Student: The target is a thioredoxin domain-containing protein from Pseudomonadota.
Target sequence: MSQFDLHHRIAEDPAPTLVFFTSPACAACRHLKLVLREVQARHPDWRIYEIDAEQEGGLVREFEVFHLPALFLFSDGNYHRALDCEARVEAIERAIEEALQLPPEEAP
The binder is a 72-residue minibinder.
Starting binder sequence: NNSSSREESRRQLRKFEKHLEKKERQGFTLEIASDMFSFILALYRNAESEEEKRLYSQMMMILIDFVIRVFQ

Modelled complex:
């Protein structure tokens, strides 16, 4: 998904949205992708976008991504928070729910 | 002349240094370092301009120096 397409889609949708930076060579990313599939199944109203960091250098620089995987939460079409949580379904659910109760942080 | 690109690169390098300082406080391991090297190398290989290549080369040098300091 390109930089233009990502921002356009996020701006149109008030739903909680997770942006997930990944690469083919990243083993932790492959594991987290499986976990996020389960999170999506349990929360069909959430949005989860996967960004190939090797192909999307502009997004990598915009989000200041220096290691993978990297997770960012948007709410109401706006940047909310970077997430730092374990790669487990319940941990990610809790991190999102807790982040939504907090004020948004400044975007990178 | 690419003076605005050079300024943006210096900004990115400062952000990277701050990121490493934060990681040191949160727990920086050799596994994290290895993963960061692999990622930055991939960014270098896919860079579209000489300025991007210089940026990622400088990030790798900063990361190497940081690893030596933290694990020596």
């Amino acid at each position: 998904m390109s930089q233009f397409d990502l921002h356009h889609r996020i701006a149109e949708d008030p739903a909680p949205t997770l942006v997930f930076f990944t690469s083919p060579a990243c083993a932790a990313c492959r594991h987290l992708k499986l976990v996020l599939r389960e999170v999506q199944a349990r929360h069909p109203d959430w949005r989860i976008y996967e960004i190939d960091a090797e192909q999307e250098g502009g997004l990598v620089r915009e989000f200041e991504v220096f290691h993978l995987p990297a997770l960012f939460l948007f709410s109401d079409g706006n940047y909310h928070r970077a997430l730092d949580c374990e790669a487990r379904v319940e941990a990610i659910e809790r991190a999102i729910e807790e982040a939504l109760q907090l004020p948004p942080e400044e975007a990178p | 002349n690419n003076s605005s690109s050079r300024e943006e690169s210096r900004r990115q390098l400062r952000k990277f240094e701050k990121h490493l300082e934060k990681k040191e406080r949160q727990g920086f391991t050799l596994e994290i370092a290895s993963d960061m090297f692999s990622f930055i190398l991939a960014l270098y290989r896919n860079a579209e301009s000489e300025e991007e290549k210089r940026l990622y080369s400088q990030m790798m040098m900063i990361l190497i120096d940081f690893v030596i300091r933290v694990f020596q």

Tutor: Every interface and every change in binding discussed here is computed: a model predicts the complex and scores it, and nothing has been measured.

Student: Take N46R first. Asn46 is in the binder's helix 2, where its side chain hydrogen-bonds to the backbone of the target's Glu54. What does Arg do there?

Tutor: The calculation sees no real difference, so the parent stays as it is. Arg46 only grazes the target's Glu54 and Gln55. The lost hydrogen bond seems to cost little, perhaps because Arg's positive charge is at least compatible with Glu54's negative one.

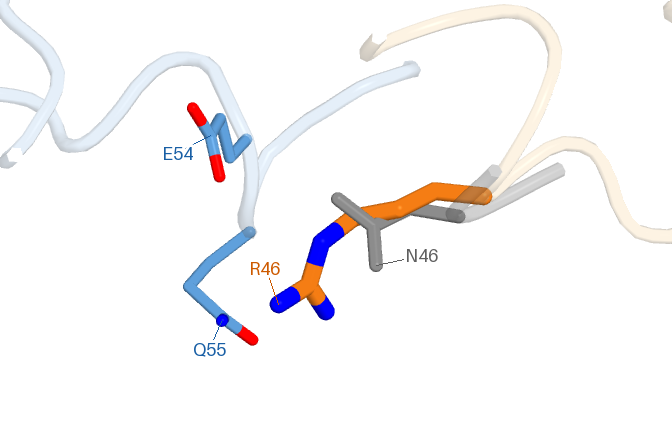
N46R, with the old side chain in gray, the new one in orange and the target's Glu54 and Gln55 in blue. Throughout, dashed lines are the polar contacts of just the one model drawn; the text follows the consensus of the predictions, so the two can differ.

Student: Next is F39D, also in helix 2. Phe39 lies against a broad patch of the target: Ala53, Val60, Val65, Phe66, His67 and Leu68.

Tutor: This design is predicted to bind far more weakly, and the parent is kept. The model no longer settles on a reliable placement, so there are no new contacts to read. The likely reason is polarity: a small, charged Asp replaces a large aromatic ring on a mostly greasy surface.

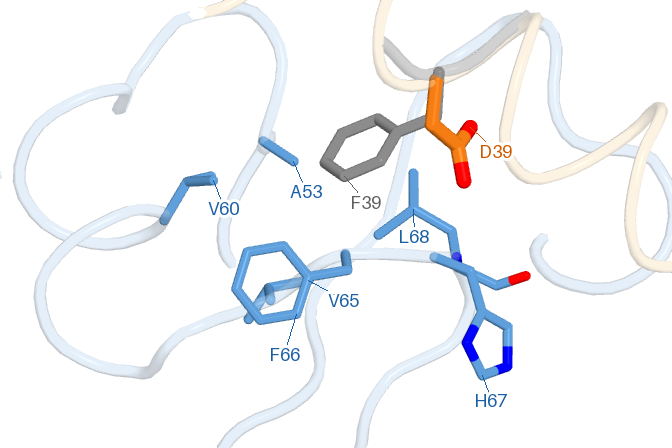
F39D, laid onto the parent's pose, with the target's Ala53, Val60, Val65, Phe66, His67 and Leu68.

Student: Now three together: F16Y/L43S/L55M. Phe16 in helix 1 sits on the target's Phe66, Leu43 in helix 2 rests on Val60, and Leu55 in helix 3 only brushes Arg61.

Tutor: The triple mutant is strongly disfavored by the calculation, and the parent stands. Tyr16 still covers the target's Phe66, but Ser43 and Met55 have no lasting contact. Elsewhere, the binder's Phe39 loses Ala53 and Val60, and its Ala42 loses Glu54. Small, polar Ser is probably a poor substitute for Leu beside Val60, though the three changes can't be separated.

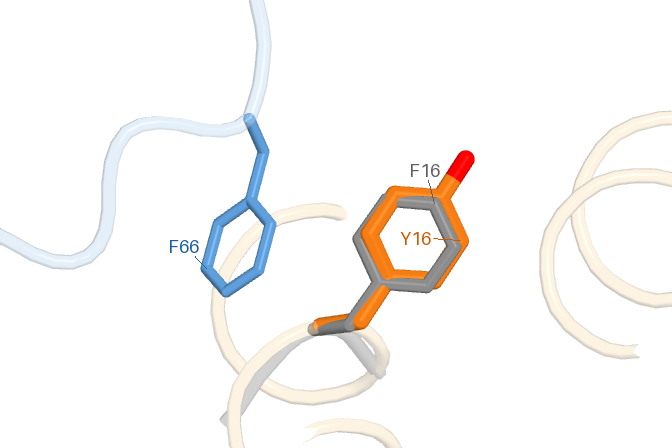
F16Y, with the target's Phe66.

Student: What about F39L/E52W/Y56G? Phe39 covers the greasy patch. In helix 3, Glu52 forms a salt bridge with the target's Arg61, and Tyr56 hydrogen-bonds to the same Arg.

Tutor: It is a much poorer predicted binder, so the parent carries on. Leu39 keeps Val65, Phe66, His67 and Leu68 but gives up Ala53 and Val60. Trp52 still lies against Arg61 without the salt bridge, and Gly56 touches nothing. Arg61 has lost both its charge partner and a hydrogen bond, which plausibly hurts, but no single mutation can be blamed.

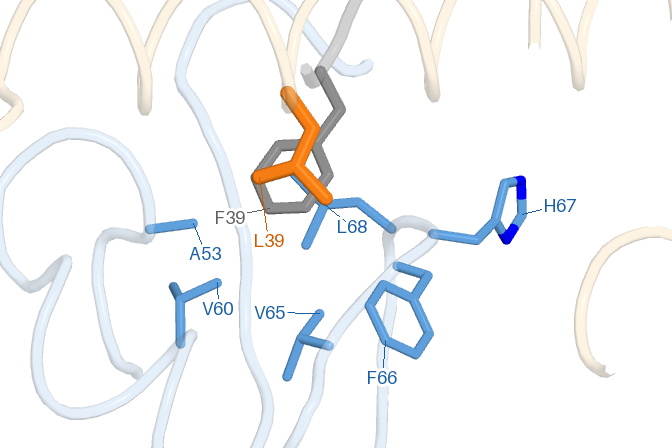
F39L, with the target's Ala53, Val60, Val65, Phe66, His67 and Leu68.

Student: Then H19S/Y56Q/M59D. His19 in helix 1 and Met59 in helix 3 both contact the target's Phe66, while Tyr56 hydrogen-bonds to Arg61.

Tutor: Predicted binding falls sharply, and the parent is unchanged. Ser19 still meets Phe66, Gln56 has only a faint contact with Arg61, and Asp59 has none. The binder's Gln12 also loses its hydrogen bond to the backbone of Arg61. A charged Asp is an unlikely partner for the aromatic Phe66, which may be part of the problem.

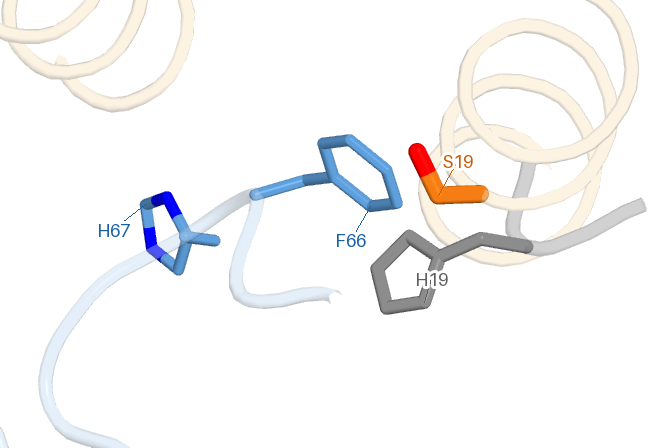
H19S, with the target's Phe66 and His67.

Student: Consider K15L/Q26A/Y56D. Lys15 in helix 1 rests on the target's Glu64 and Phe66 and makes a salt bridge with Glu64. Gln26, at the far end of that helix, lightly touches Asp84. Tyr56 holds Arg61 by a hydrogen bond.

Tutor: The model rates this design far below the parent, which is retained. Leu15 stays against Glu64 and Phe66 but cannot pair with Glu64's charge. Ala26 reaches nothing. Asp56 does gain a salt bridge with Arg61, while Gln12 again loses the Arg61 backbone. So a new charge pair at position 56 doesn't make up for the rest, and the contacts don't show which loss matters most.

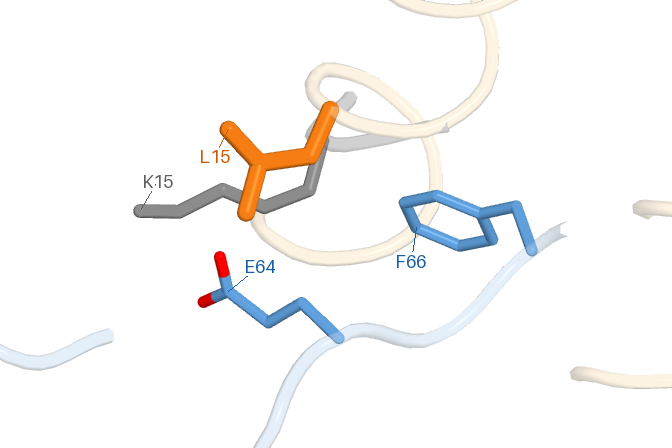
K15L, with the target's Glu64 and Phe66.

Student: Another helix 1 set: Q12H/F16T/Q26F. Gln12's side chain hydrogen-bonds to the backbone of the target's Arg61, Phe16 covers Phe66, and Gln26 lies loosely by Asp84.

Tutor: This is a far weaker predicted binder, and the parent remains. The model finds no dependable placement, so new contacts can't be described. Thr16 is smaller and more polar than Phe, which probably suits the target's Phe66 less well, but the other two mutations may contribute.

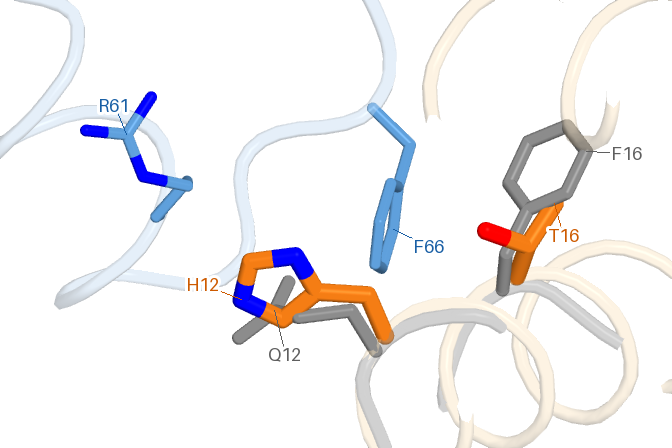
Q12H and F16T, laid onto the parent's pose, with the target's Arg61 and Phe66.

Student: How does M36E/E52K/M59L fare? Met36 in helix 2 sits on the target's His67, Glu52 pairs with Arg61, and Met59 touches Phe66.

Tutor: Badly: the calculation puts it well behind the parent, which is kept. Glu36 still contacts His67 and Leu59 still contacts Phe66, but Lys52 has no partner. The whole pose shifts. Lys15 leaves Glu64 and Phe66, Gln12 swaps the Arg61 backbone for Glu64 and Phe66, and the binder's Glu8 comes near the like-charged Glu64. One plausible cause is E52K, which sets a positive charge against the positive Arg61.

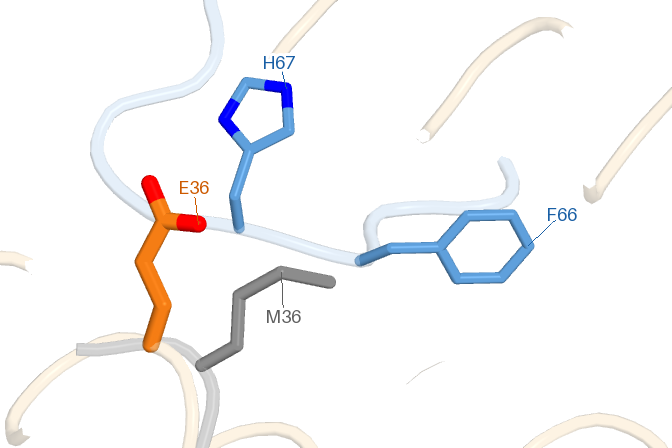
M36E, with the target's Phe66 and His67.

Student: Here is a mutation by itself: Y56A. Tyr56 hydrogen-bonds to the target's Arg61 from helix 3.

Tutor: Even alone, it is predicted to bind much more weakly, so the parent holds. Ala56 makes no lasting contact, and the binder's Phe39 also loses Val60. Ala has neither the hydroxyl nor the ring of Tyr, so it cannot replace the bond to Arg61. Here the drop does belong to position 56.

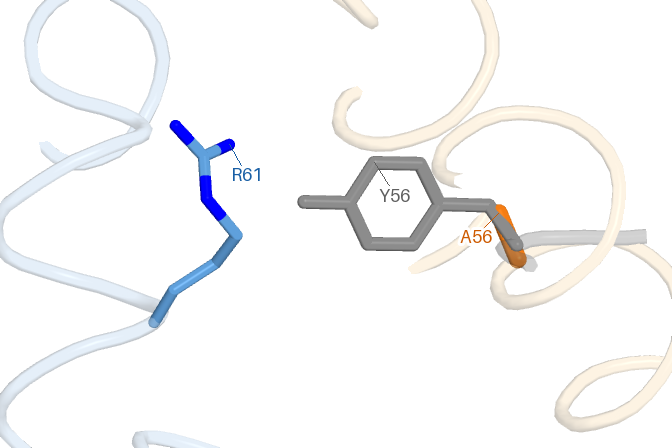
Y56A, with the target's Arg61.

Student: And F16L/Q26P/L43A? Phe16 covers the target's Phe66, Gln26 is lightly placed by Asp84, and Leu43 meets Val60.

Tutor: The prediction is again far worse, and the parent continues. No trustworthy pose emerges. Pro is known to disrupt helices, and Gln26 is in one, so Q26P is a reasonable suspect. The smaller side chains at 16 and 43 could also matter.

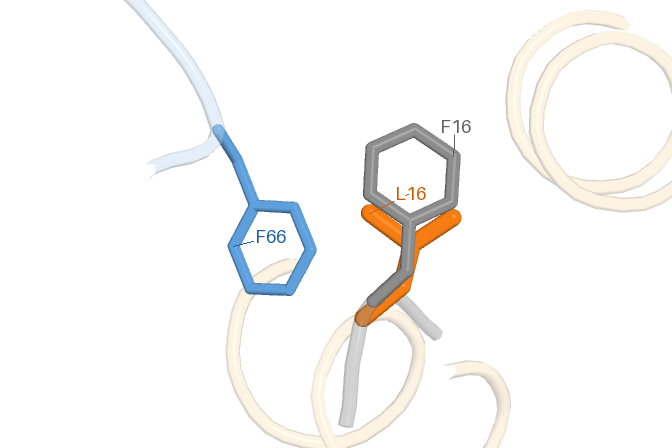
F16L, with the target's Phe66.

Student: Next, K15N/M36N/F39W. Lys15 pairs with the target's Glu64 and lies on Phe66, Met36 sits on His67, and Phe39 spans the patch from Ala53 to Leu68.

Tutor: This one is a poorer predicted binder, though the drop is less severe than most so far. The parent stays. Trp39 keeps all of Phe39's contacts and adds Glu54 and a hydrogen bond to the backbone of Ala53. Asn36 keeps His67 and hydrogen-bonds to the backbone of Leu68. Asn15 holds Glu64 by a hydrogen bond and still touches Phe66. Against that, Met59 loses Phe66, and the binder's Glu8 sits near Glu64. With Lys15's positive charge gone, those two negative charges may be less well balanced.

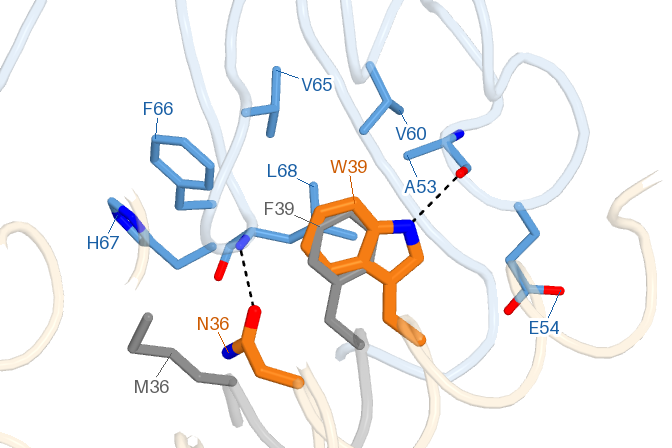
F39W and M36N, with the target's Ala53, Glu54, Val60, Val65, Phe66, His67 and Leu68.

Student: What of F16V/F39N/A42Y? Phe16 is on the target's Phe66, Phe39 on the greasy patch, and Ala42 in helix 2 against Glu54.

Tutor: It is heavily disfavored, and the parent is retained. The model offers no reliable pose. Two aromatic side chains are lost at once, and polar Asn39 is probably ill suited to that patch, but A42Y can't be judged from this set.

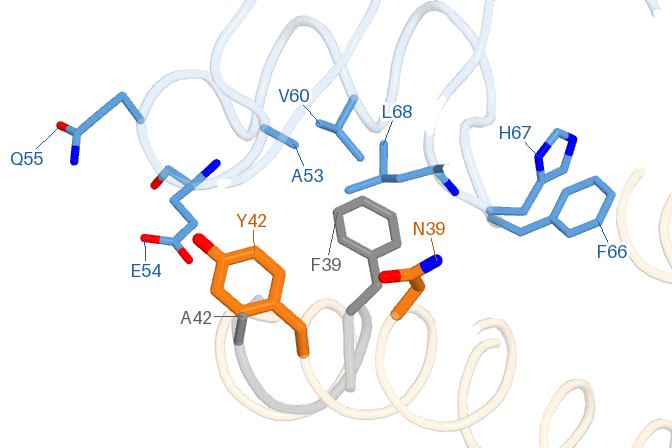
F39N and A42Y, with the target's Ala53, Glu54, Gln55, Val60, Phe66, His67 and Leu68.

Student: D35E is a small change in helix 2. Asp35 has no steady contact with the target.

Tutor: This design is predicted to bind more tightly, and it becomes the new parent. Glu35 hydrogen-bonds to the target's His67, and the neighboring Ile32 now touches His67 too. Glu has the same charge as Asp but a longer side chain, which likely lets it reach.

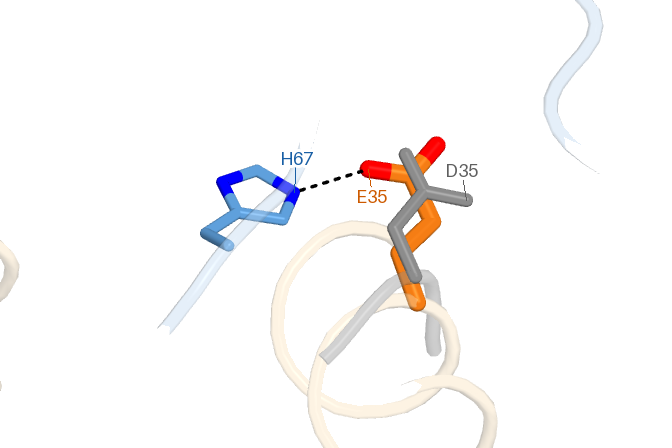
D35E, with the target's His67.

Student: On that parent, consider Q12L/M36I/E51F. Gln12 lies on the target's Arg61 and hydrogen-bonds to its backbone, Met36 covers His67, and Glu51 in helix 3 touches nothing steadily.

Tutor: The calculation favors it, and the parent now carries all three mutations. Leu12 still lies on Arg61 without the hydrogen bond, Ile36 still covers His67, and Phe51 just reaches Arg61. Ile32 loses His67. The contact changes don't explain the gain, and the credit can't be divided among the three.

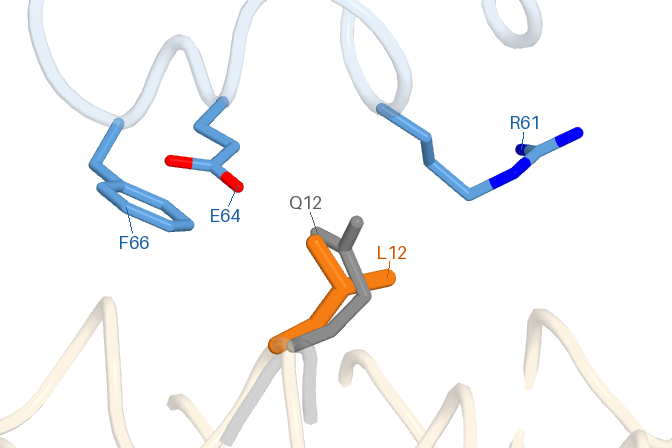
Q12L, with the target's Arg61, Glu64 and Phe66.

Student: Then K15L/I36V/N46L. Lys15 makes its salt bridge with the target's Glu64 and covers Phe66, Ile36 sits on His67, and Asn46 now only skims Glu54.

Tutor: Predicted binding drops a long way, so the parent is unchanged. Leu15 keeps both neighbors but not the salt bridge, Val36 keeps His67, and Leu46 settles against Glu54 as Ala42 loses it. Losing the charge pair with Glu64 is a plausible cause, though not an isolated one.

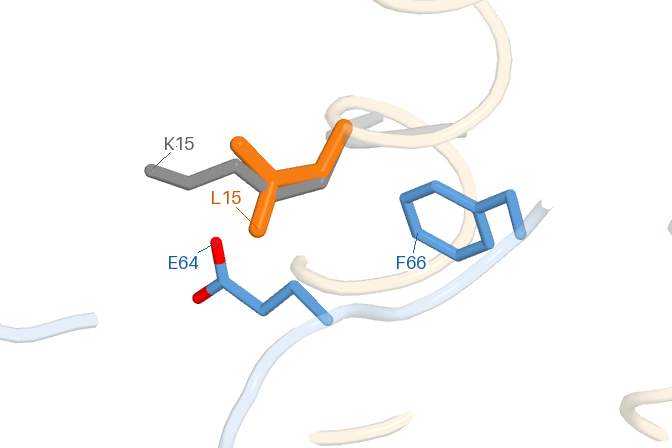
K15L, with the target's Glu64 and Phe66.

Student: H19F comes alone. His19 rests on the target's Phe66.

Tutor: It comes out level with the parent, which is kept. Phe19 touches both Phe66 and His67, but the binder's Lys23 loses His67. The gain and the loss may roughly cancel.

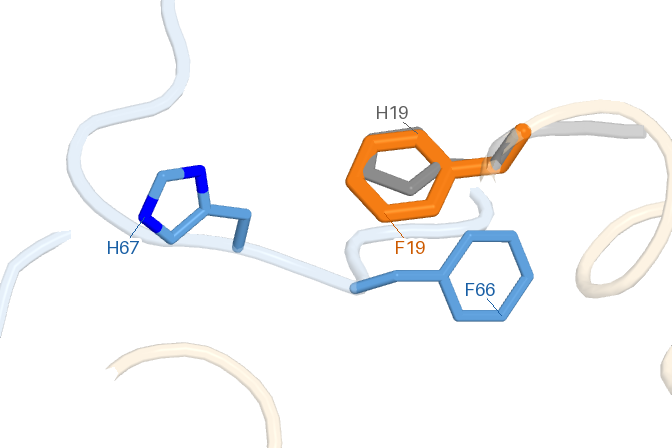
H19F, with the target's Phe66 and His67.

Student: What about F39Y/E52S/Y56D? Phe39 contacts the target's Ala53, Val65, Phe66 and Leu68 in this parent, while Glu52 and Tyr56 both hold Arg61.

Tutor: The model scores it far lower, and the parent stands. No pose can be trusted. Ser52 cannot supply the negative charge that pairs with Arg61, which may contribute, but the three effects are entangled.

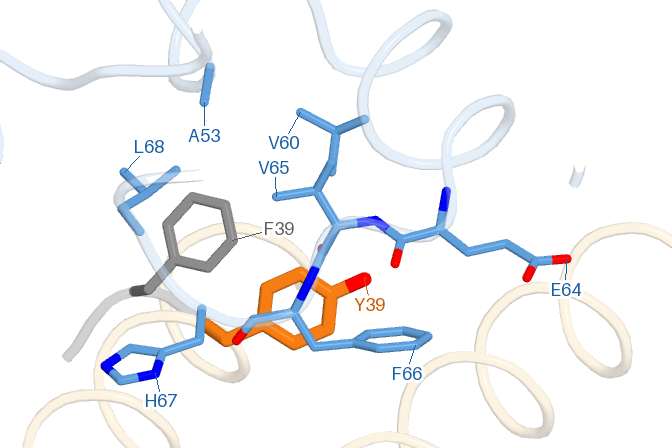
F39Y, laid onto the parent's pose, with the target's Ala53, Val60, Glu64, Val65, Phe66, His67 and Leu68.

Student: And I32Q/F39L/L55A? Ile32 is loosely near the target's His67, Phe39 covers the patch, and Leu55 skims Arg61.

Tutor: This is a much weaker predicted binder, and the parent remains. Leu39 keeps only Ala53 and Leu68, and Gln32 and Ala55 have no steady contact. Leu12 gains Phe66 and His19 gains His67, but Glu35 loses its hydrogen bond to His67. Leu is smaller than Phe and not aromatic, which fits the reduced coverage.

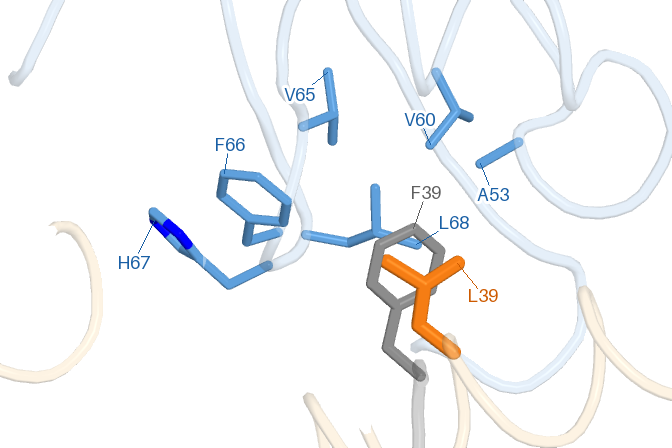
F39L, with the target's Ala53, Val60, Val65, Phe66, His67 and Leu68.

Student: Now K15Y/F39L/L43V. Lys15 pairs with the target's Glu64, Phe39 covers the patch, and Leu43 rests on Val60.

Tutor: It is strongly disfavored, and the parent is kept. The model gives no dependable pose. Tyr15 lacks the positive charge that Glu64 pairs with, and Leu39 is again smaller than Phe, so either could plausibly contribute.

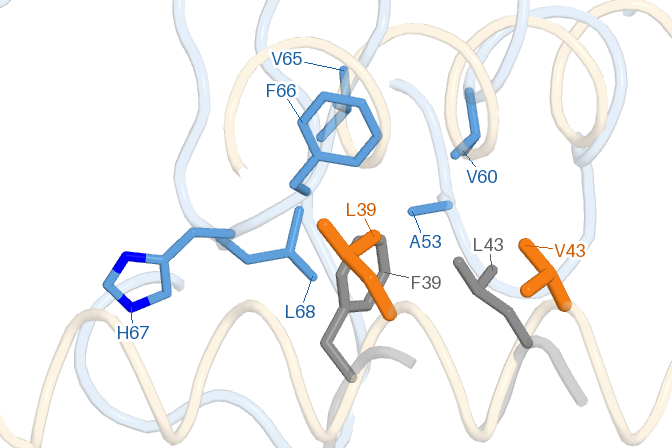
F39L and L43V, laid onto the parent's pose, with the target's Ala53, Val60, Val65, Phe66, His67 and Leu68.

Student: So which design is the overall best?

Tutor: The last parent, which is the start plus Q12L, D35E, M36I and E51F. It is a better predicted binder than the start.
Final binder sequence: NNSSSREESRRLLRKFEKHLEKKERQGFTLEIASEIFSFILALYRNAESEFEKRLYSQMMMILIDFVIRVFQ

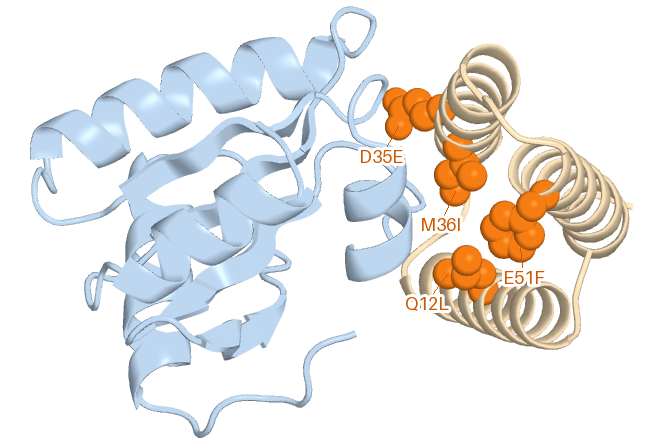
The whole final complex, with the target in pale blue, the binder in pale orange and the side chains that differ from the start as orange spheres.

Student: What does this target want from a binder?

Tutor: The predictions favor a large aromatic side chain at position 39, over the target's Ala53, Val65, Phe66 and Leu68. Asp fails there by itself, and Asn, Leu, Tyr and Trp appear only in sets that lose. Phe16 on the target's Phe66 and Leu43 on Val60 also look worth keeping, though their replacements were never tested alone.

Around the target's Arg61, the predictions favor Tyr56, whose loss to Ala is costly alone, and probably the negative Glu52. Lys15 suits the negative Glu64, and every set that replaces it loses. At His67, Glu35 is the clearest gain, and a greasy residue at 36 is compatible with the best design. Positions 19 and 46 look more tolerant: H19F and N46R each change little.

What to avoid, on these predictions, is charge or small polar groups on the greasy patch, and removing the partners of Arg61 and Glu64. Keeping a contact is also no guarantee, since several losing sets preserve many of theirs.